User: A glutamate on one helix of my target, an HTH cro/C1-type domain-containing protein from Streptomyces, sits between two loops of a modelled nanobody. What holds them together?

Target: MHEDWGLLATEIKSARKARSMTQKELAAAADIGFSTLQRLEAGAPFTTWPPSLDRVARVFGWTPESPRLILAGGKPVFADVRSGEPVGRSRDLPARVEQALAEGDLVDTEVLELPGGLNVVVVGRAVGPRSAEERAELADALQEWARAQRKLKGLADEA

Starting nanobody, numbered sequentially: QVQLVESGGGLVQAGGSLRLSCAASGRILSLLNMAWFRQAPGKEREFVAAVYRNGGTFYADSVKGRFTISRDNAKNTVFLQMNSLKPEDTAVYYCAATGLFFSIRRPEYYPYWGQGTQVTVSS

Predicted starting complex, target first:
Amino acid sequence: MHEDWGLLATEIKSARKARSMTQKELAAAADIGFSTLQRLEAGAPFTTWPPSLDRVARVFGWTPESPRLILAGGKPVFADVRSGEPVGRSRDLPARVEQALAEGDLVDTEVLELPGGLNVVVVGRAVGPRSAEERAELADALQEWARAQRKLKGLADEA
Amino acid sequence: QVQLVESGGGLVQAGGSLRLSCAASGRILSLLNMAWFRQAPGKEREFVAAVYRNGGTFYADSVKGRFTISRDNAKNTVFLQMNSLKPEDTAVYYCAATGLFFSIRRPEYYPYWGQGTQVTVSS
Repeated sequence: MHEDWGLLATEIKSARKARSMTQKELAAAADIGFSTLQRLEAGAPFTTWPPSLDRVARVFGWTPESPRLILAGGKPVFADVRSGEPVGRSRDLPARVEQALAEGDLVDTEVLELPGGLNVVVVGRAVGPRSAEERAELADALQEWARAQRKLKGLADEA
Repeated sequence: QVQLVESGGGLVQAGGSLRLSCAASGRILSLLNMAWFRQAPGKEREFVAAVYRNGGTFYADSVKGRFTISRDNAKNTVFLQMNSLKPEDTAVYYCAATGLFFSIRRPEYYPYWGQGTQVTVSS
């Protein structure tokens, strides 16, 4: 049995770069030591499971099992924000919405409270892109999204 | 629908201390990453410090060791303790908030901003 710490390092680095984060920023976001993150991204093996991996996974919206799956040669599995127990009841959301909630790196979570008691829940997930060009496009899109949120805040204040 | 109001600015001599506060309303602070930015006359707005919703902190190199950011979720307030102040710290200080999990240092990723509070450090 072989643990691929190099693959885990690659997946962590790729997810971090997709968010335009430095290593110091990711360590702060995950509330872990900078040297621990450097070791993770260098592919250093750990003899005991580091709790910091669970915290890093949470920043990316991965399941807690994802780091172990990657060590075994697999891909990260994304945490379903609506993950519930399988029950005999049908789901209330269209399939496209359920897929968008379950796939990709978590990049935004918001609740926008609008007039009239309307709450808008925002879950932003970044699917797919790993190239530098694709990361730049995502960064631009999120800047536009932040501007749109400021406009939404202005509309709520007018009510 | 986040409203941010800064307070605690003022005039202080070099070497002195100030504590800025940012009161948040309309949304639970524990759901947001919070940051302080500052802007001196004639300069671009620059990052000072951030506290993530899980409690992790991040500082600009120019303030590391002198400034401390903290949050009090019960009071829905974020603080910036500024010690060993220098004339170079003179600026309008802005509180900002975002739900985005992206580069914390870039003001472009913050949808919510306060009005700012003036800090002046005399030599």

Model: That is the target's Glu25, which hydrogen-bonds to the nanobody's CDR3 and forms a salt bridge with its Arg105. CDR3 also meets the target's Arg19 and Ser20, while CDR2 covers Ala28 and Ala29. All structures and binding outcomes here are computational estimates, with nothing measured. Each step is compared with the parent, the best design so far.

User: What do G99F and L100T do in CDR3?

Model: They are predicted to be harmless but no help, so the parent stays. The nanobody shifts, and neither new residue keeps the old contact with the target's Asp108, which suggests that contact matters little.

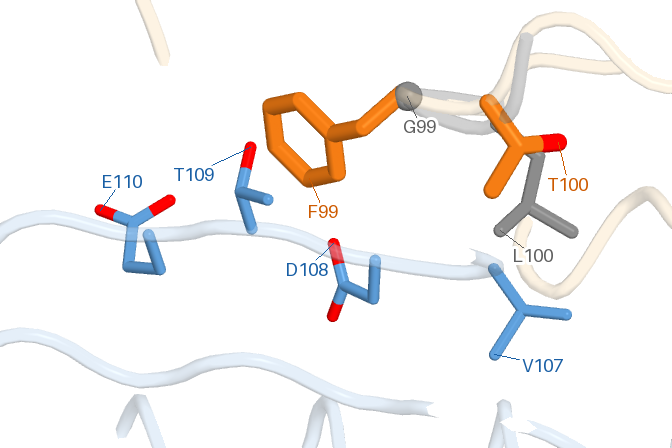
G99F and L100T near the target's Asp108, with old side chains gray, new ones orange and target residues blue. In every panel, a dashed line is a polar contact in that particular model; the text goes by what most predictions agree on, which may be fewer bonds.

User: And F101Y with I104V, in the same loop?

Model: This pair outperforms in silico and becomes the parent. Phe101 only grazes the target's Arg19, whereas Tyr101 bonds to it through the backbone and rests against Ala29 and Val59. Val104 keeps isoleucine's contacts with Glu25. A better-seated ring is the likely gain, though the swaps come together.

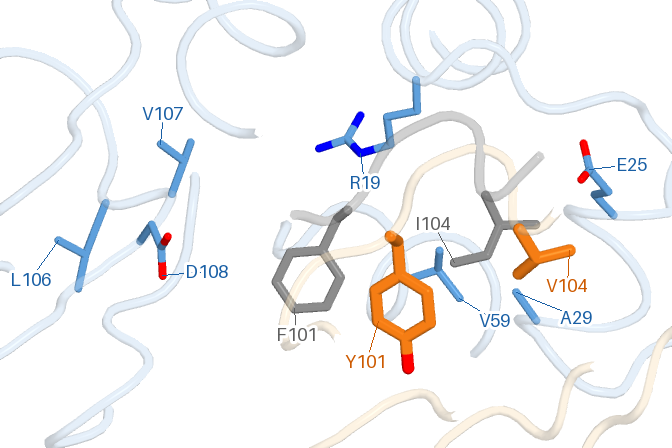
F101Y and I104V with the target's Arg19, Glu25, Ala29 and Val59.

User: What about F102G next door?

Model: It is predicted to diminish binding. Phe102 lies against the target's Arg19, Leu142, Gln143 and Ala146, which glycine has no side chain to cover. The nanobody moves, and its Tyr101 and Ser103 lose their backbone bonds to Arg19, so the ring may brace the loop.

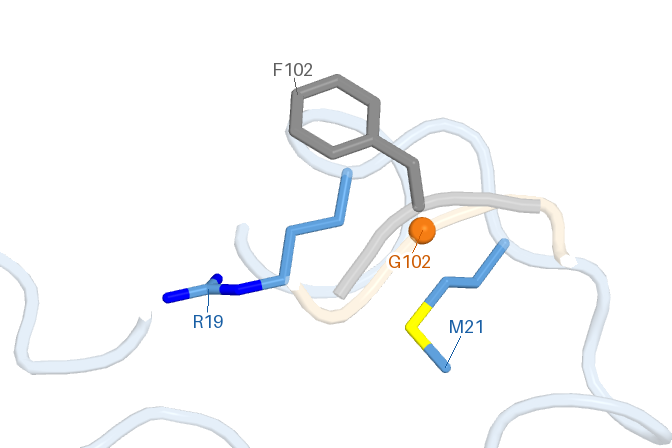
F102G beside the target's Arg19 and Met21.

User: How do V104S, P107L and Y110F fare?

Model: The variant is expected to be a much weaker binder. In the parent, Val104 touches the target's Glu25, while Pro107 brushes Arg150 and Tyr110 bonds to it through the backbone. The variant cannot be placed reliably, so its contacts offer no explanation.

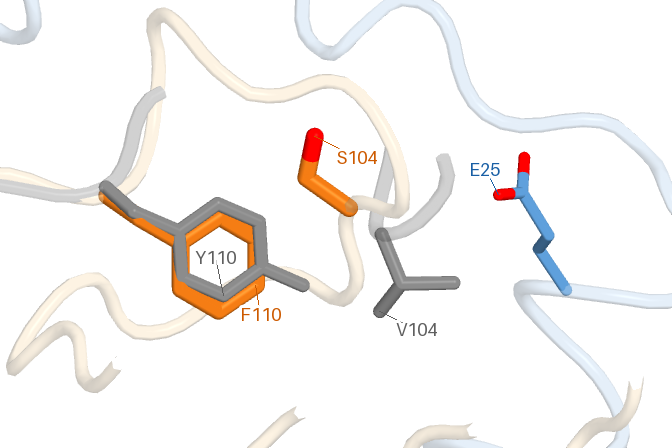
V104S and Y110F overlaid on the parent's pose, with the target's Glu25.

User: Suppose I combine F58M in CDR2 with Y101V?

Model: That underperforms in silico. Met58 keeps the target's Lys24 and Glu25 but loses Ala28. Val101 still bonds to Arg19 and picks up the target's Val107, but gives up Ala29 and Val59. Valine may be too short to replace the ring, although either swap could be responsible.

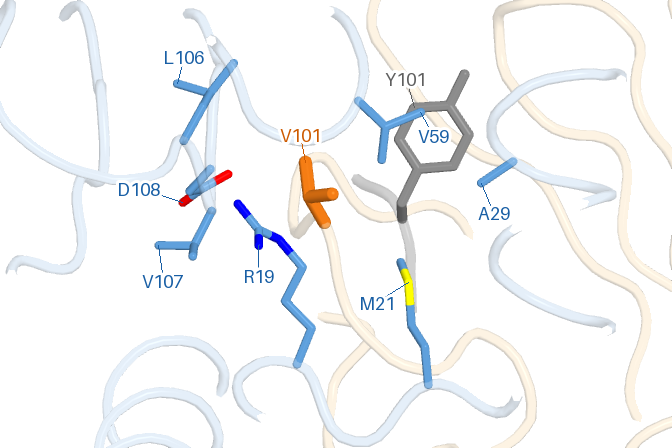
Y101V among the target's Arg19, Ala29, Val59 and Val107.

User: What does G56N do in CDR2?

Model: It is predicted to boost binding and is carried forward. Glycine hardly reaches the target's Ala28. Asparagine sits against it and hydrogen-bonds to its backbone and to Asp31, while the nanobody's Asn54 gains a bond to Ala28 too. A small amide seems well suited to these exposed polar groups.

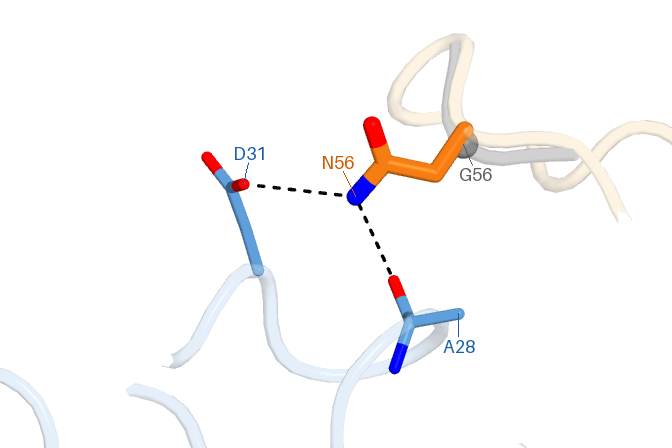
G56N beside the target's Ala28 and Asp31.

User: And F102G on this parent?

Model: Here it is predicted to be very harmful. The ring's contact with the target's Arg19 dwindles to a graze and the nanobody shifts. A new bond from its Tyr109 to the Arg19 backbone apparently cannot compensate.

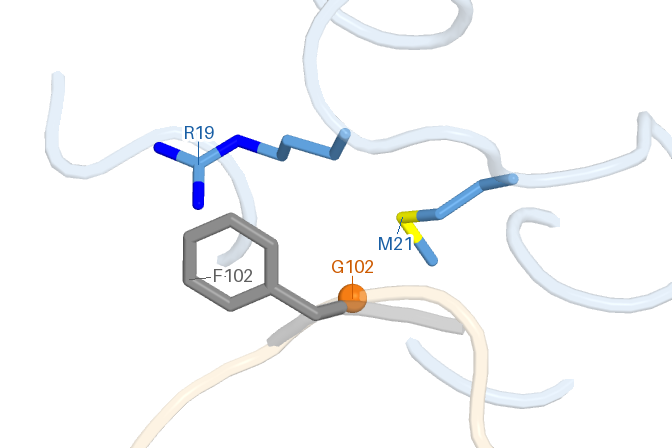
F102G with the target's Arg19 and Met21.

User: What if Y109W, also in CDR3, accompanies F102G?

Model: The pair underperforms the parent in silico, and the nanobody docks differently. Gly102 again only skims the target's Arg19. Trp109 leans on that arginine instead, but loses tyrosine's contact and hydrogen bond with Ser20.

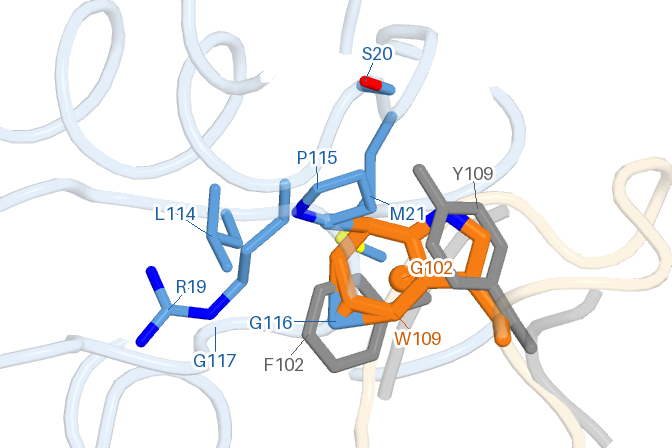
Y109W and F102G near the target's Arg19, Ser20 and Met21.

User: Then Y109W with P111M?

Model: A weaker binder is expected. Trp109 leaves the target's Ser20 for Leu142, Gln143 and Ala146. Met111 reaches Gln149 and Arg150, where proline has no lasting contact. With the nanobody displaced, these distant contacts seem a poor trade for Ser20.

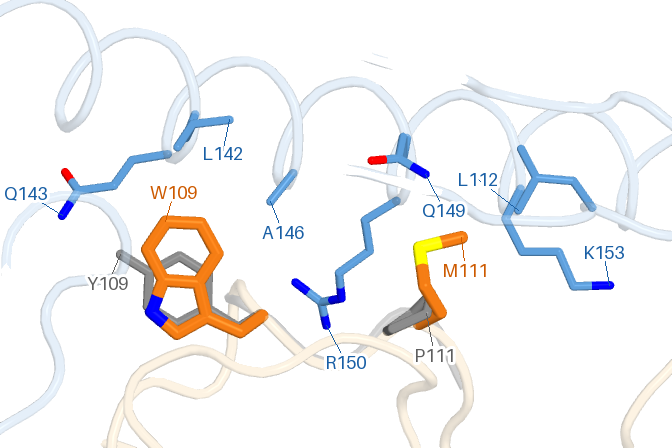
Y109W and P111M with the target's Leu142, Gln143, Ala146, Gln149 and Arg150.

User: How about F102G with P111M?

Model: Together they are predicted to diminish binding. Met111, like proline, finds no stable partner, and Gly102 loses the ring's hold on the target's Arg19. As the nanobody shifts, its Ser103 and Arg105 also lose their polar links to Glu25.

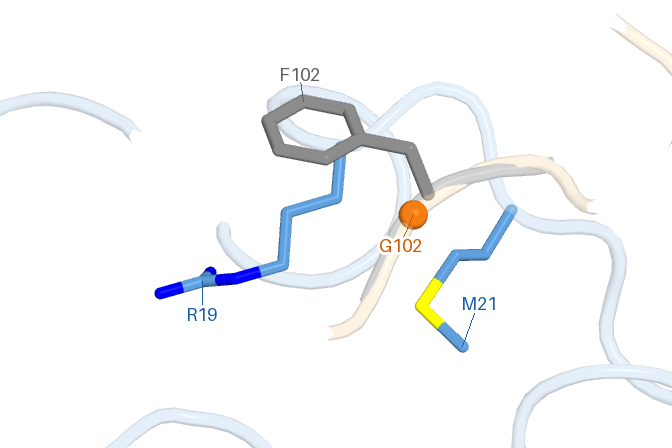
F102G next to the target's Arg19 and Met21.

User: What happens with R105Y and E108Q in CDR3?

Model: They are predicted to be helpful and join the parent. Tyr105 stays against the target's Glu25 without arginine's salt bridge, and Gln108 drops glutamate's contact with Lys151. The nanobody resettles: its Arg106 bonds to Ser20 and Phe58 meets Ala28, while Tyr52 and Val104 each loosen from Glu25. The source of the gain is unclear, but the salt bridge looks dispensable.

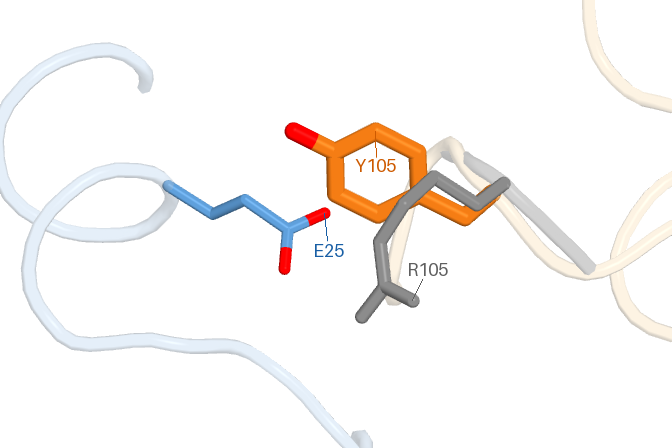
R105Y beside the target's Glu25.

User: And Y52R in CDR2 with P111Y?

Model: That variant underperforms badly in silico, and no trustworthy placement emerges. The parent's Tyr52 covers the target's Ala28 and Ala29, while Pro111 has no regular partner. A charged arginine may suit those small nonpolar side chains poorly, but its effect is not isolated.

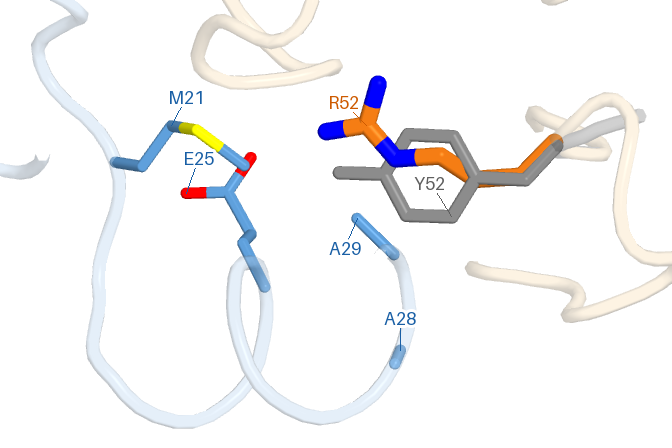
Y52R overlaid on the parent's pose, with the target's Glu25, Ala28 and Ala29.

User: What about F58I, L100G and Y112R?

Model: This is expected to be a stronger binder and becomes the parent. Ile58 keeps the target's Glu25 but releases Lys24 and Ala28. Positions 100 and 112 make no persistent contact before or after. With a shift, the nanobody's Tyr52 regains its bond to the Glu25 backbone, while Arg106 loses Ser20. These contacts do not clearly explain the gain.

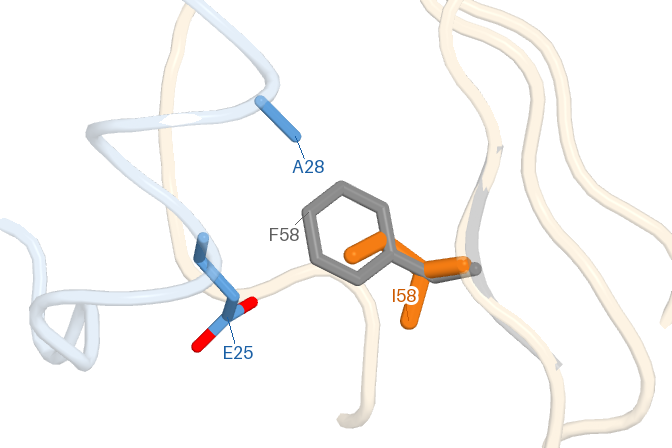
F58I near the target's Glu25 and Ala28.

User: How do Y101I and P111R compare?

Model: They are predicted to diminish binding sharply. Ile101 keeps the backbone bond to the target's Arg19 and touches Val59 and Phe60, but loses Ala29. Arg111, unlike proline, forms a salt bridge with the target's Asp108 and a hydrogen bond with Gln149. However, the shifted nanobody brings its Lys64 near the target's Lys24, and repulsion may add to the cost of losing the ring.

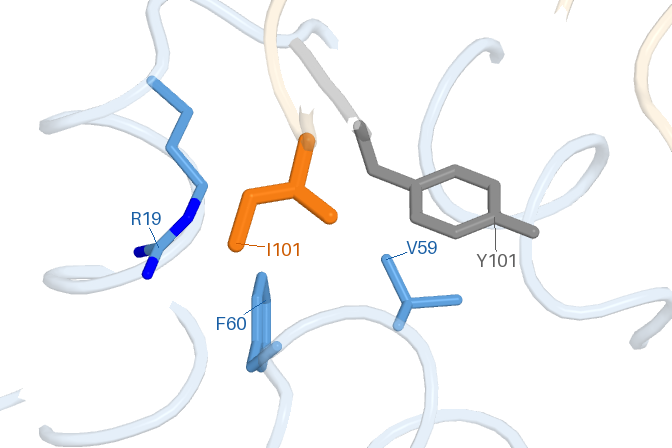
Y101I with the target's Arg19, Val59 and Phe60.

User: And N54T with F102P?

Model: The prediction is that they are very harmful, and the complex is too uncertain to read. In the parent, Asn54 bonds to the backbone of the target's Ala28 and Ala29, and Phe102 covers Arg19. Threonine may fall short and proline may distort the loop, but the two effects cannot be separated.

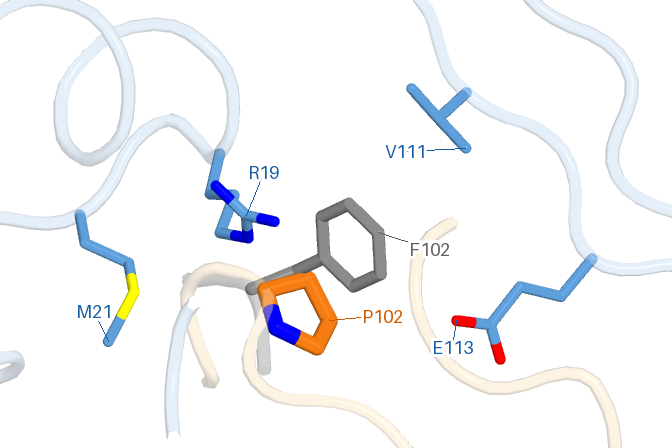
F102P overlaid on the parent's pose, with the target's Arg19 and Met21.

User: What do N56A and Y101I do?

Model: A far weaker binder is expected. Ala56 cannot make asparagine's bonds to the target's Ala28 and Asp31, and the nanobody's Asn54 loses its bond to Ala28 as well. Ile101 touches Arg19 but loses the backbone bond, along with Ala29 and Val59. Both loops loosen, which probably explains the large drop.

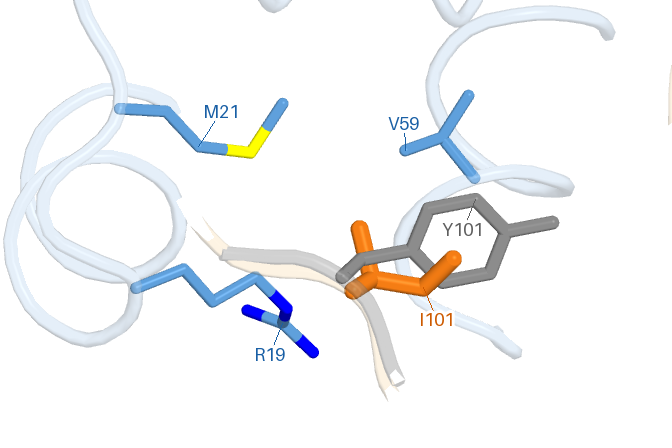
Y101I beside the target's Arg19, Met21 and Val59.

User: Which design is best overall?

Model: The one carrying G56N, F58I, L100G, F101Y, I104V, R105Y, E108Q and Y112R. It is expected to bind far more strongly than the starting nanobody, and its interface is modelled with confidence.

Final nanobody: QVQLVESGGGLVQAGGSLRLSCAASGRILSLLNMAWFRQAPGKEREFVAAVYRNGNTIYADSVKGRFTISRDNAKNTVFLQMNSLKPEDTAVYYCAATGGYFSVYRPQYYPRWGQGTQVTVSS

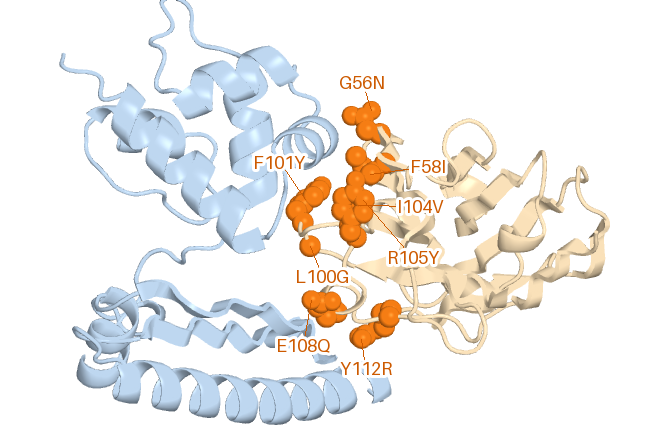
The final complex, with the target pale blue, the nanobody pale orange and the changed side chains as orange spheres.

User: So what does this target want from a binder?

Model: The predictions favor a compact grip around the target's Arg19, Ser20, Glu25, Ala28, Ala29, Asp31 and Val59.

In CDR3, they favor rings: Tyr101 against Ala29 and Val59, Phe102 over Arg19, and Tyr109 bonding to Ser20. The small, polar Ser103 links Arg19 and Glu25. That glutamate also takes a backbone bond from Val104 and contact from Tyr105, with no need for an opposite charge.

In CDR2, they favor Tyr52 across the target's two alanines, Ile58 beside Glu25, and amides at 54 and 56 that bond to the target's backbone, with Asn56 also reaching Asp31. Only Asn56 and Phe102 are tested on their own, so they have the firmest support.

The predictions argue most clearly against glycine at the nanobody's position 102. They also disfavor combinations with valine or isoleucine at 101, tryptophan at 109, or replacements for Pro111, even when these add contacts elsewhere on the target.